# A nanobody against an EscE/YscE/SsaE family co-chaperone

The starting design is a 121-residue nanobody that sits against a largely helical target, an EscE/YscE/SsaE family type III secretion system needle protein co-chaperone from Actinomycetes. All structures and binding effects here come from computer models, and none was measured.

The target sequence, possibly one domain of the protein, is: MSLAELQQLLTAAVSGLADARAHSERATGLLGEARQALVDAQAKADPWLPSQYAQAVEGLDQLLVRLSTAEDLVSGYRARL

The starting nanobody is: QVQLVETGGGLVQPGGSLRLSCAASGFTFRNSYMGWARQVPGKGLEWVSYIMRAGLAFYQDSVKGRFTISRDNAKSTVYLQMNSLKPEDTAVYYCATVRLSGNGGPEIDSWGQGTQVTVSS

This is the structural model for those sequences.
């Protein structure tokens, strides 16, 4: 594998990680909309949220941290070539 | 030692804006949920907003749409942009580290000295 081919693969990998992060951010927005719908559907002064919502949001936060870390590592390696 | 230093408070007229900043040190900032709480005179401490590690943000209903929390992990800093301020927003605002309870509600772990925000004609 040539250096040029390696750099092309690393560029594609960074692009793929950025795309995955963007999709994960959009999913977070949709979960926020779902939260609002759950609150509105209960028509109460003090609505509750199921534990599955909190678990999903924390899972998305963890995924976004991991994607950002991976993107930084690959970008850093590429920059040193 | 966790250190949280709030700045940006002051006196502002109703409808005005302020931007609070919080400089954090003494812990791994990027691994913590961060937030803002406030002490309204005659009431207990209440959470205002919190932000997860990757930037997922949550707001108390009374401030939703008017306040925006953000974080800069490179600077270990949390911000609260407060727009359309009302007299009832008058409080001491504290920067805080946050944990989630078993049902997903925010719990304040550590908090700073606070900064006064006064909204008055």
């Amino acid at each position: 594998m040539s250096l040029a081919e390696l750099q092309q693969l690393l560029t594609a990998a960074v692009s793929g990680l950025a795309d995955a992060r963007a999709h994960s951010e959009r999913a977070t927005g949709l979960l926020g909309e779902a939260r609002q719908a759950l609150v509105d559907a209960q028509a109460k002064a003090d609505p509750w949220l199921p534990s599955q919502y909190a678990q999903a949001v924390e899972g998305l936060d963890q995924l976004l941290v991991r994607l950002s870390t991976a993107e930084d590592l690959v970008s850093g390696y590429r920059a040193r070539l | 030692q966790v250190q949280l230093v709030e700045t940006g408070g002051g006196l502002v007229q109703p409808g005005g804006s302020l931007r609070l900043s919080c400089a954090a040190s003494g812990f791994t900032f990027r691994n913590s949920y961060m937030g803002w709480a406030r002490q309204v005179p005659g009431k207990g401490l209440e959470w205002v907003s919190y932000i997860m590690r990757a930037g997922l943000a949550f707001y108390q209903d009374s401030v939703k749409g008017r306040f925006t929390i953000s974080r800069d992990n490179a600077k270990s800093t949390v911000y609260l942009q407060m727009n359309s301020l009302k007299p009832e927003d008058t409080a001491v605002y504290y920067c805080a580290t946050v944990r989630l309870s078993g049902n997903g509600g925010p719990e304040i772990d550590s908090w700073g000295q606070g900064t006064q925000v006064t909204v008055s004609s």

Residues are numbered sequentially along each chain, without an antibody numbering scheme. CDR2 makes most of the initial contact. The binder's Arg53 forms a salt bridge with target Asp61, and the backbones of Arg53 and Ala54 hydrogen-bond to that same aspartate. Around them, the binder's Met52, Ala54, Leu56 and Phe58 cover a patch formed by target Thr28, Val57, Glu58, Asp61 and Leu64. From CDR3, Leu100 rests against target Glu58.

Each step edits the baseline, meaning the best design so far, and is compared with it.

## CDR3 and the helical face

What does G102T do, at a CDR3 glycine that has no steady contact with the target? Predicted affinity stays about the same, and the baseline stands. The threonine only grazes target Ser51, probably too lightly to matter.

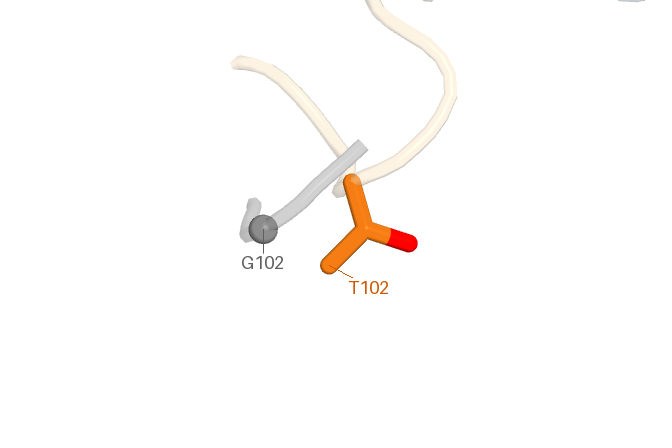
G102T, with no target residue near enough to draw; close-ups show old side chains in gray, new ones in orange and target residues in blue. In every panel, a dashed line is a polar contact in that particular model; the text counts only contacts that most of the models share.

How does the binder respond to Y33D+R53M+F58L? Tyr33 in CDR1 brushes target Glu58 and Asp61, Arg53 holds the salt bridge, and Phe58 lies against target Val57. The modelled interface deteriorates, and the edits are dropped. The variant has no reliable placement, so its contacts cannot be read. Removing a positive charge and adding a negative one plausibly suits this acidic patch poorly, though no single edit can be blamed.

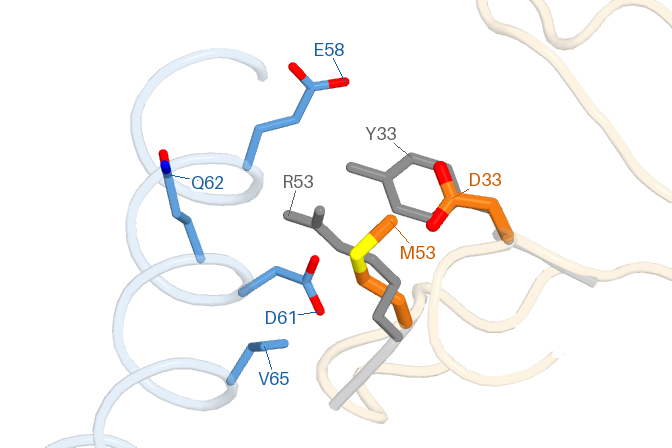
R53M and Y33D, laid onto the earlier pose, with target Glu58, Asp61, Gln62 and Val65.

What about R53H+F58M+L100K, which replaces the residues touching target Asp61, Val57 and Glu58, respectively? Predicted affinity decreases, the pose is uncertain, and the baseline stays. Histidine is shorter than arginine and mostly uncharged, so it would be a weak salt-bridge partner. That may contribute, but the other edits are not separated from it.

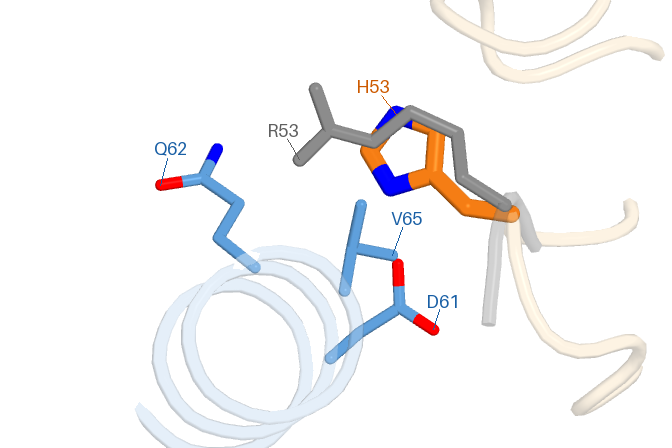
R53H with target Asp61, Gln62 and Val65.

Does G102S make a difference where the binder's glycine has no regular partner? The modelled interface is essentially unchanged, and glycine stays. Like threonine, serine just skims target Ser51, which suggests that a small hydroxyl side chain finds little to hold in this pose.

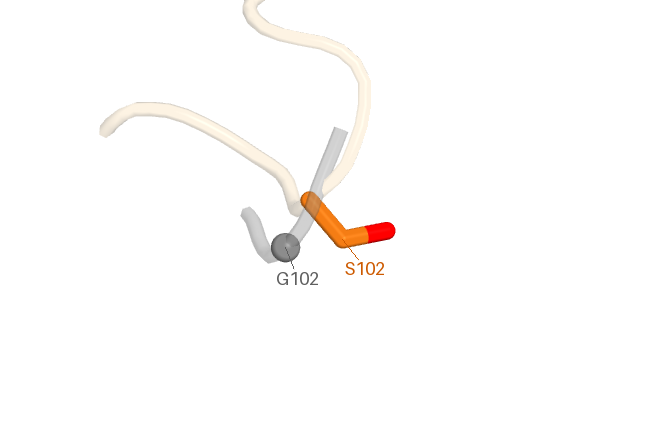
G102S, with no target residue close enough to be drawn.

What happens with L100Y, at the CDR3 leucine that leans on target Glu58? Predicted affinity decreases, so leucine is kept. The variant settles into no dependable pose. A longer, rigid ring may fit badly where leucine meets the helix, although there are no contacts to confirm this.

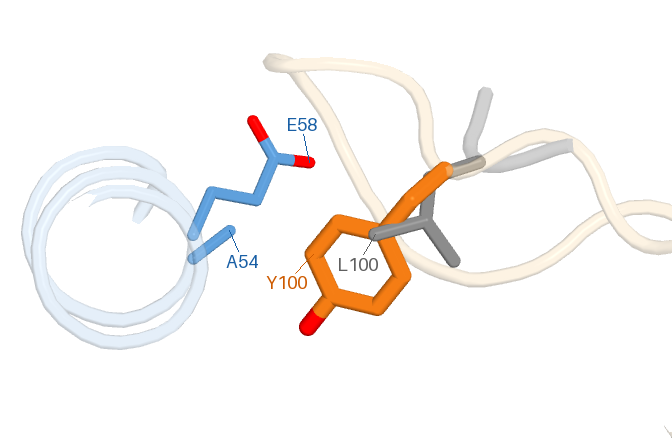
L100Y with target Ala54 and Glu58.

And G104P, at a CDR3 glycine that only brushes target Ala54? The modelled interface improves, and this design becomes the baseline. Pro104 sits against Pro47 in a target loop, while the binder's framework Lys64 gains a hydrogen bond to target Gln36. Proline restricts the backbone and offers a nonpolar ring, so it may both steady CDR3 and give it a surface to rest on.

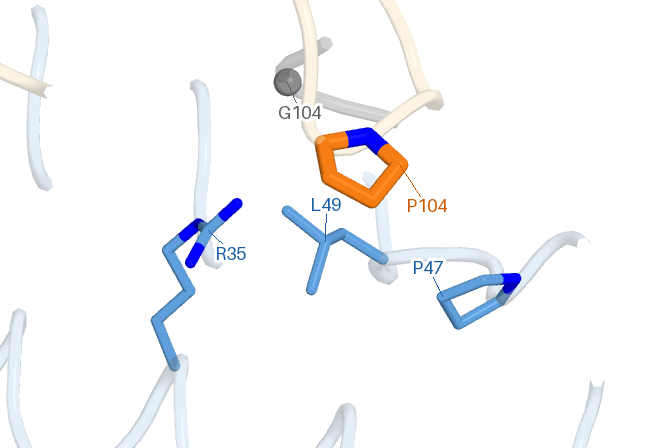
G104P, with the old binder laid onto the new pose, beside target Arg35, Pro47 and Leu49.

In this baseline, the binder's Gly102 makes a backbone-to-backbone hydrogen bond with target Leu49, so what does G102M do? Predicted affinity holds level, and the edit is not adopted. Methionine keeps that bond and also contacts target Trp48. Perhaps the cost of ordering a long, flexible side chain offsets the added packing.

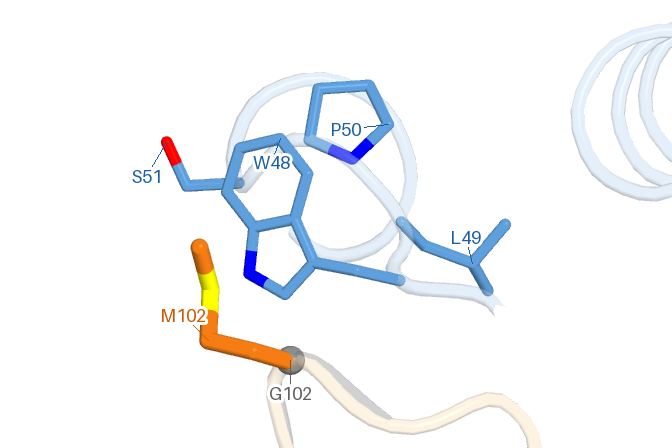
G102M with target Trp48, Leu49, Pro50 and Ser51.

## CDR1 and CDR2 at the acidic patch

What follows from Y33G, given that the binder's Tyr33 now lies against target Glu58? Predicted affinity decreases sharply, and the tyrosine stays. No trustworthy pose emerges. Glycine removes the whole side chain and loosens the backbone, so the ring probably matters for covering Glu58, for supporting the neighbouring binder loops, or for both.

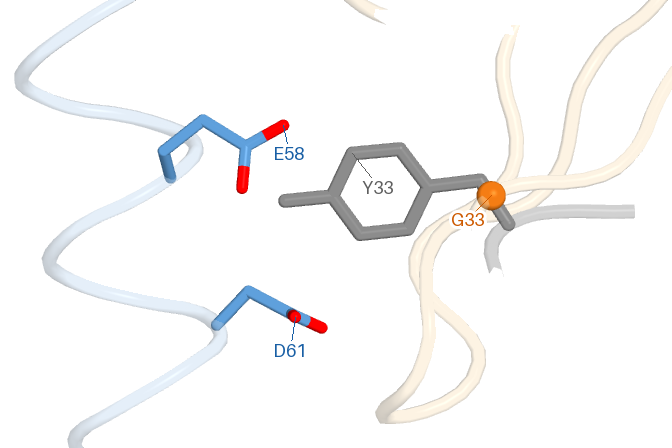
Y33G with target Glu58 and Asp61.

How does A54S+L56R+S101G fare? The binder's Ala54 bonds through its backbone to target Asp61 and touches Leu64; its Leu56 covers target Thr28, Asp61 and Leu64; and its Ser101 grazes target Ala54. The modelled interface deteriorates badly, and all three edits are discarded. The variant cannot be placed with confidence. Polar side chains may be unwelcome beside target Leu64, and glycine may loosen CDR3, but these effects cannot be told apart.

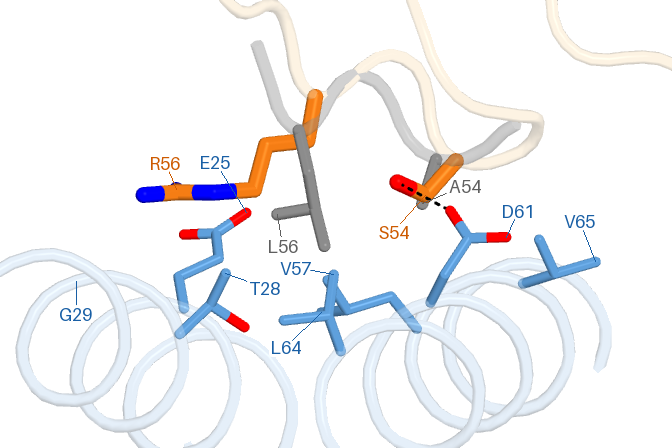
A54S and L56R with target Glu25, Thr28, Gly29, Val57, Asp61, Leu64 and Val65.

## CDR3 at the target loop

What does G102T do with Pro104 in place and the binder's Gly102 backbone bonded to target Leu49? Predicted affinity increases, and the edit joins the baseline. Thr102 keeps the backbone bond, hydrogen-bonds to target Trp48, and nestles against Trp48 and Ser51. Elsewhere, the binder's Lys64 loses its bond to target Gln36 but also its unfavourable closeness to the positively charged target Arg35.

The same edit was neutral earlier. Pro104 seems to have positioned CDR3 where a short side chain with both a hydroxyl and a methyl group can be useful. The value of an edit can depend on those that came before it.

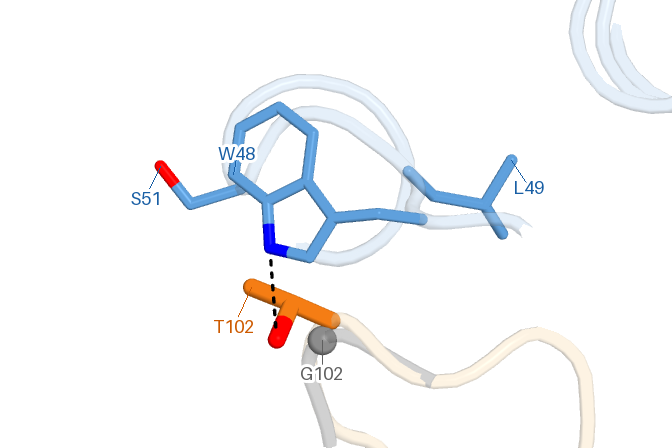
G102T with target Trp48, Leu49 and Ser51.

## CDR2 and its surroundings

What comes of M52L+L56F+N103D? The binder's Met52 touches target Val57, Glu58 and Asp61; its Leu56 touches Thr28, Asp61 and Leu64; and its Asn103 skims Leu49. The modelled interface improves, and all three edits are carried forward. Leu52 contacts target Asp61, Phe56 spreads over target Glu25, Thr28 and Gly29, and Asp103 still only skims Leu49. The binder's Leu100 also picks up target Val57.

A flat ring could suit the open helix surface around a glycine, and leucine is less flexible than methionine. Either might help, but the gain belongs to the set.

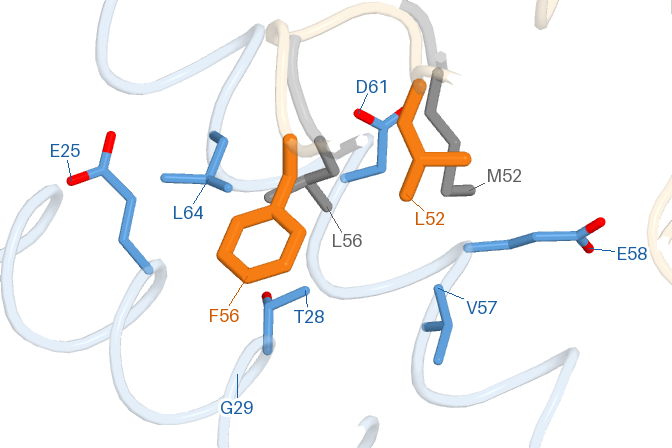
L56F and M52L with target Glu25, Thr28, Gly29, Val57, Glu58, Asp61 and Leu64.

What about L52W, where the binder's leucine rests on target Asp61? There is a large decrease in predicted affinity, and Leu52 remains. The pose becomes unreliable. Since methionine and leucine both fit here, the likely problem is bulk: an indole could push CDR2 away from its hydrogen bonds to that aspartate.

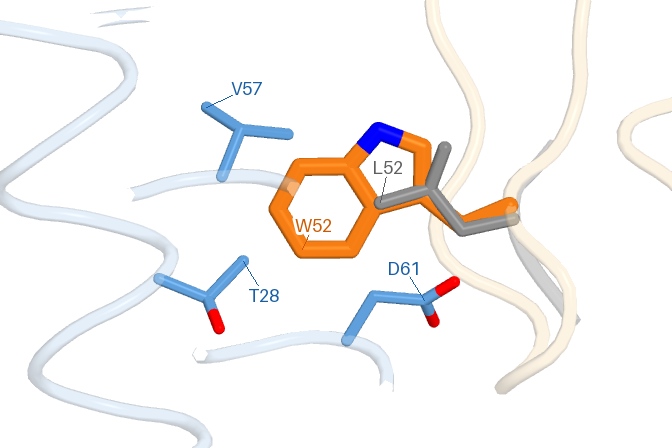
L52W with target Thr28, Val57 and Asp61.

Does R30S matter, at a CDR1 arginine with no lasting target contact? Predicted affinity hardly moves, and the baseline is retained. Serine makes no steady contact either. A positive charge apparently contributes little from this position, even though the target patch is acidic.

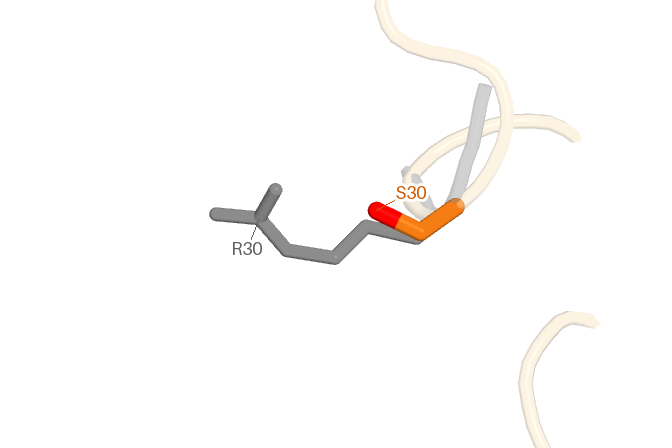
R30S, with no target residue near enough to show.

By now the binder's Phe58 only lightly touches target Thr28, Gly32, Tyr53 and Val57, so what does F58H do? The modelled interface deteriorates markedly, and the edit is dropped. His58 lies against target Arg35. The binder's Phe56 trades target Gly29 for Leu64, and its Leu100 gains target Ala54. A polar ring may be poorly accommodated here, but these contacts do not explain the size of the loss.

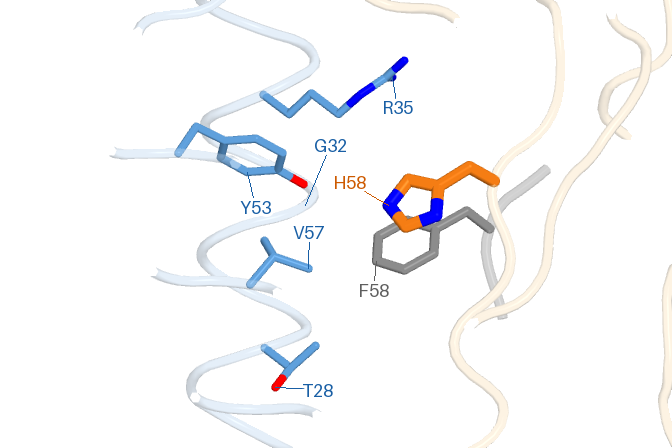
F58H with target Thr28, Gly32, Arg35, Tyr53 and Val57.

What if that same lightly touching phenylalanine takes the edit F58W? Predicted affinity decreases, though less than with histidine, and the baseline stays. Trp58 makes firmer contact with target Thr28 and Val57. Closer contact need not mean a better fit, and the larger ring may constrain how the rest of the binder sits.

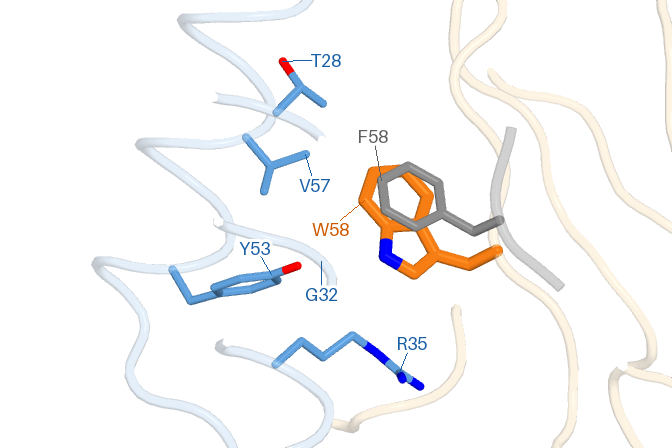
F58W with target Thr28, Gly32, Arg35, Tyr53 and Val57.

And what does F58T do in place of that ring and its glancing contacts? The modelled interface improves, and the edit is kept. Thr58 rests against target Arg35, and the binder's Leu52 gains target Val57. The binder's own Asp61, in the framework, hydrogen-bonds to target Gln36, although it also comes near the like-charged target Asp40. Meanwhile Phe56 gives up target Glu25 and Gly29, and Leu100 gives up Val57.

Histidine also reached Arg35, so that contact alone cannot explain the gain. More plausibly, a compact side chain without a ring lets the framework settle against the target.

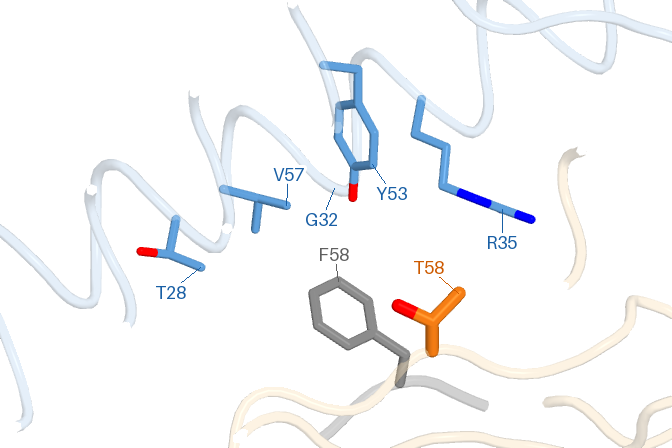
F58T with target Thr28, Gly32, Arg35, Tyr53 and Val57.

## The whole interface

The best design overall carries M52L+L56F+F58T+G102T+N103D+G104P. Its predicted affinity is far higher than that of the starting design, and its interface is modelled with confidence.

Its sequence is: QVQLVETGGGLVQPGGSLRLSCAASGFTFRNSYMGWARQVPGKGLEWVSYILRAGFATYQDSVKGRFTISRDNAKSTVYLQMNSLKPEDTAVYYCATVRLSTDPGPEIDSWGQGTQVTVSS

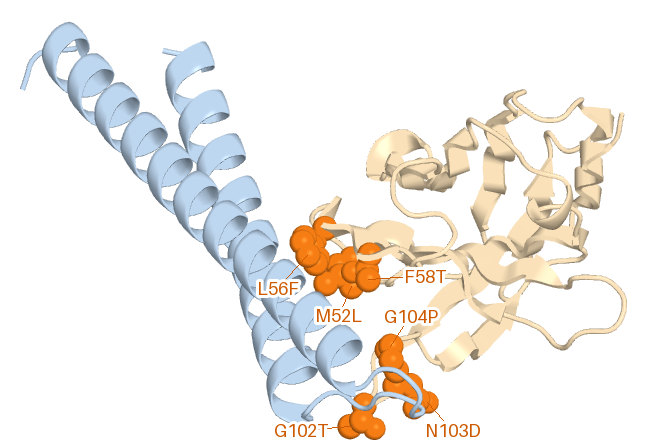
The final complex, with the target in pale blue, the binder in pale orange and the side chains that differ from the start as orange spheres.

So what does this target want? The predictions favor a binder anchored on target Asp61 by the Arg53 salt bridge and the backbones of Arg53 and Ala54, although neither position was edited alone. Around that anchor they favor nonpolar cover: a medium-sized Leu52 on target Val57 and Asp61, a small Ala54 on target Leu64, and Phe56 on target Thr28 and Val57. Tyr33 and Leu100 both cover target Glu58. Binder position 58 does best with compact threonine beside target Arg35, while framework Asp61 and Lys64 hydrogen-bond to target Gln36.

In CDR3, the predictions favor a rigid Pro104, which meets target Val39 and Pro47 and bonds through its backbone to Arg35. With it in place, they favor a short, polar Thr102, which touches target Ser51 and pairs its backbone with Leu49.

They disfavor removing the side chain at binder position 33, tryptophan at 52, tyrosine at 100, and histidine or tryptophan at 58. Combinations that remove Arg53, or that make positions 54 and 56 polar, also fare poorly in the models, while serine and arginine serve about equally at position 30, which makes no steady contact.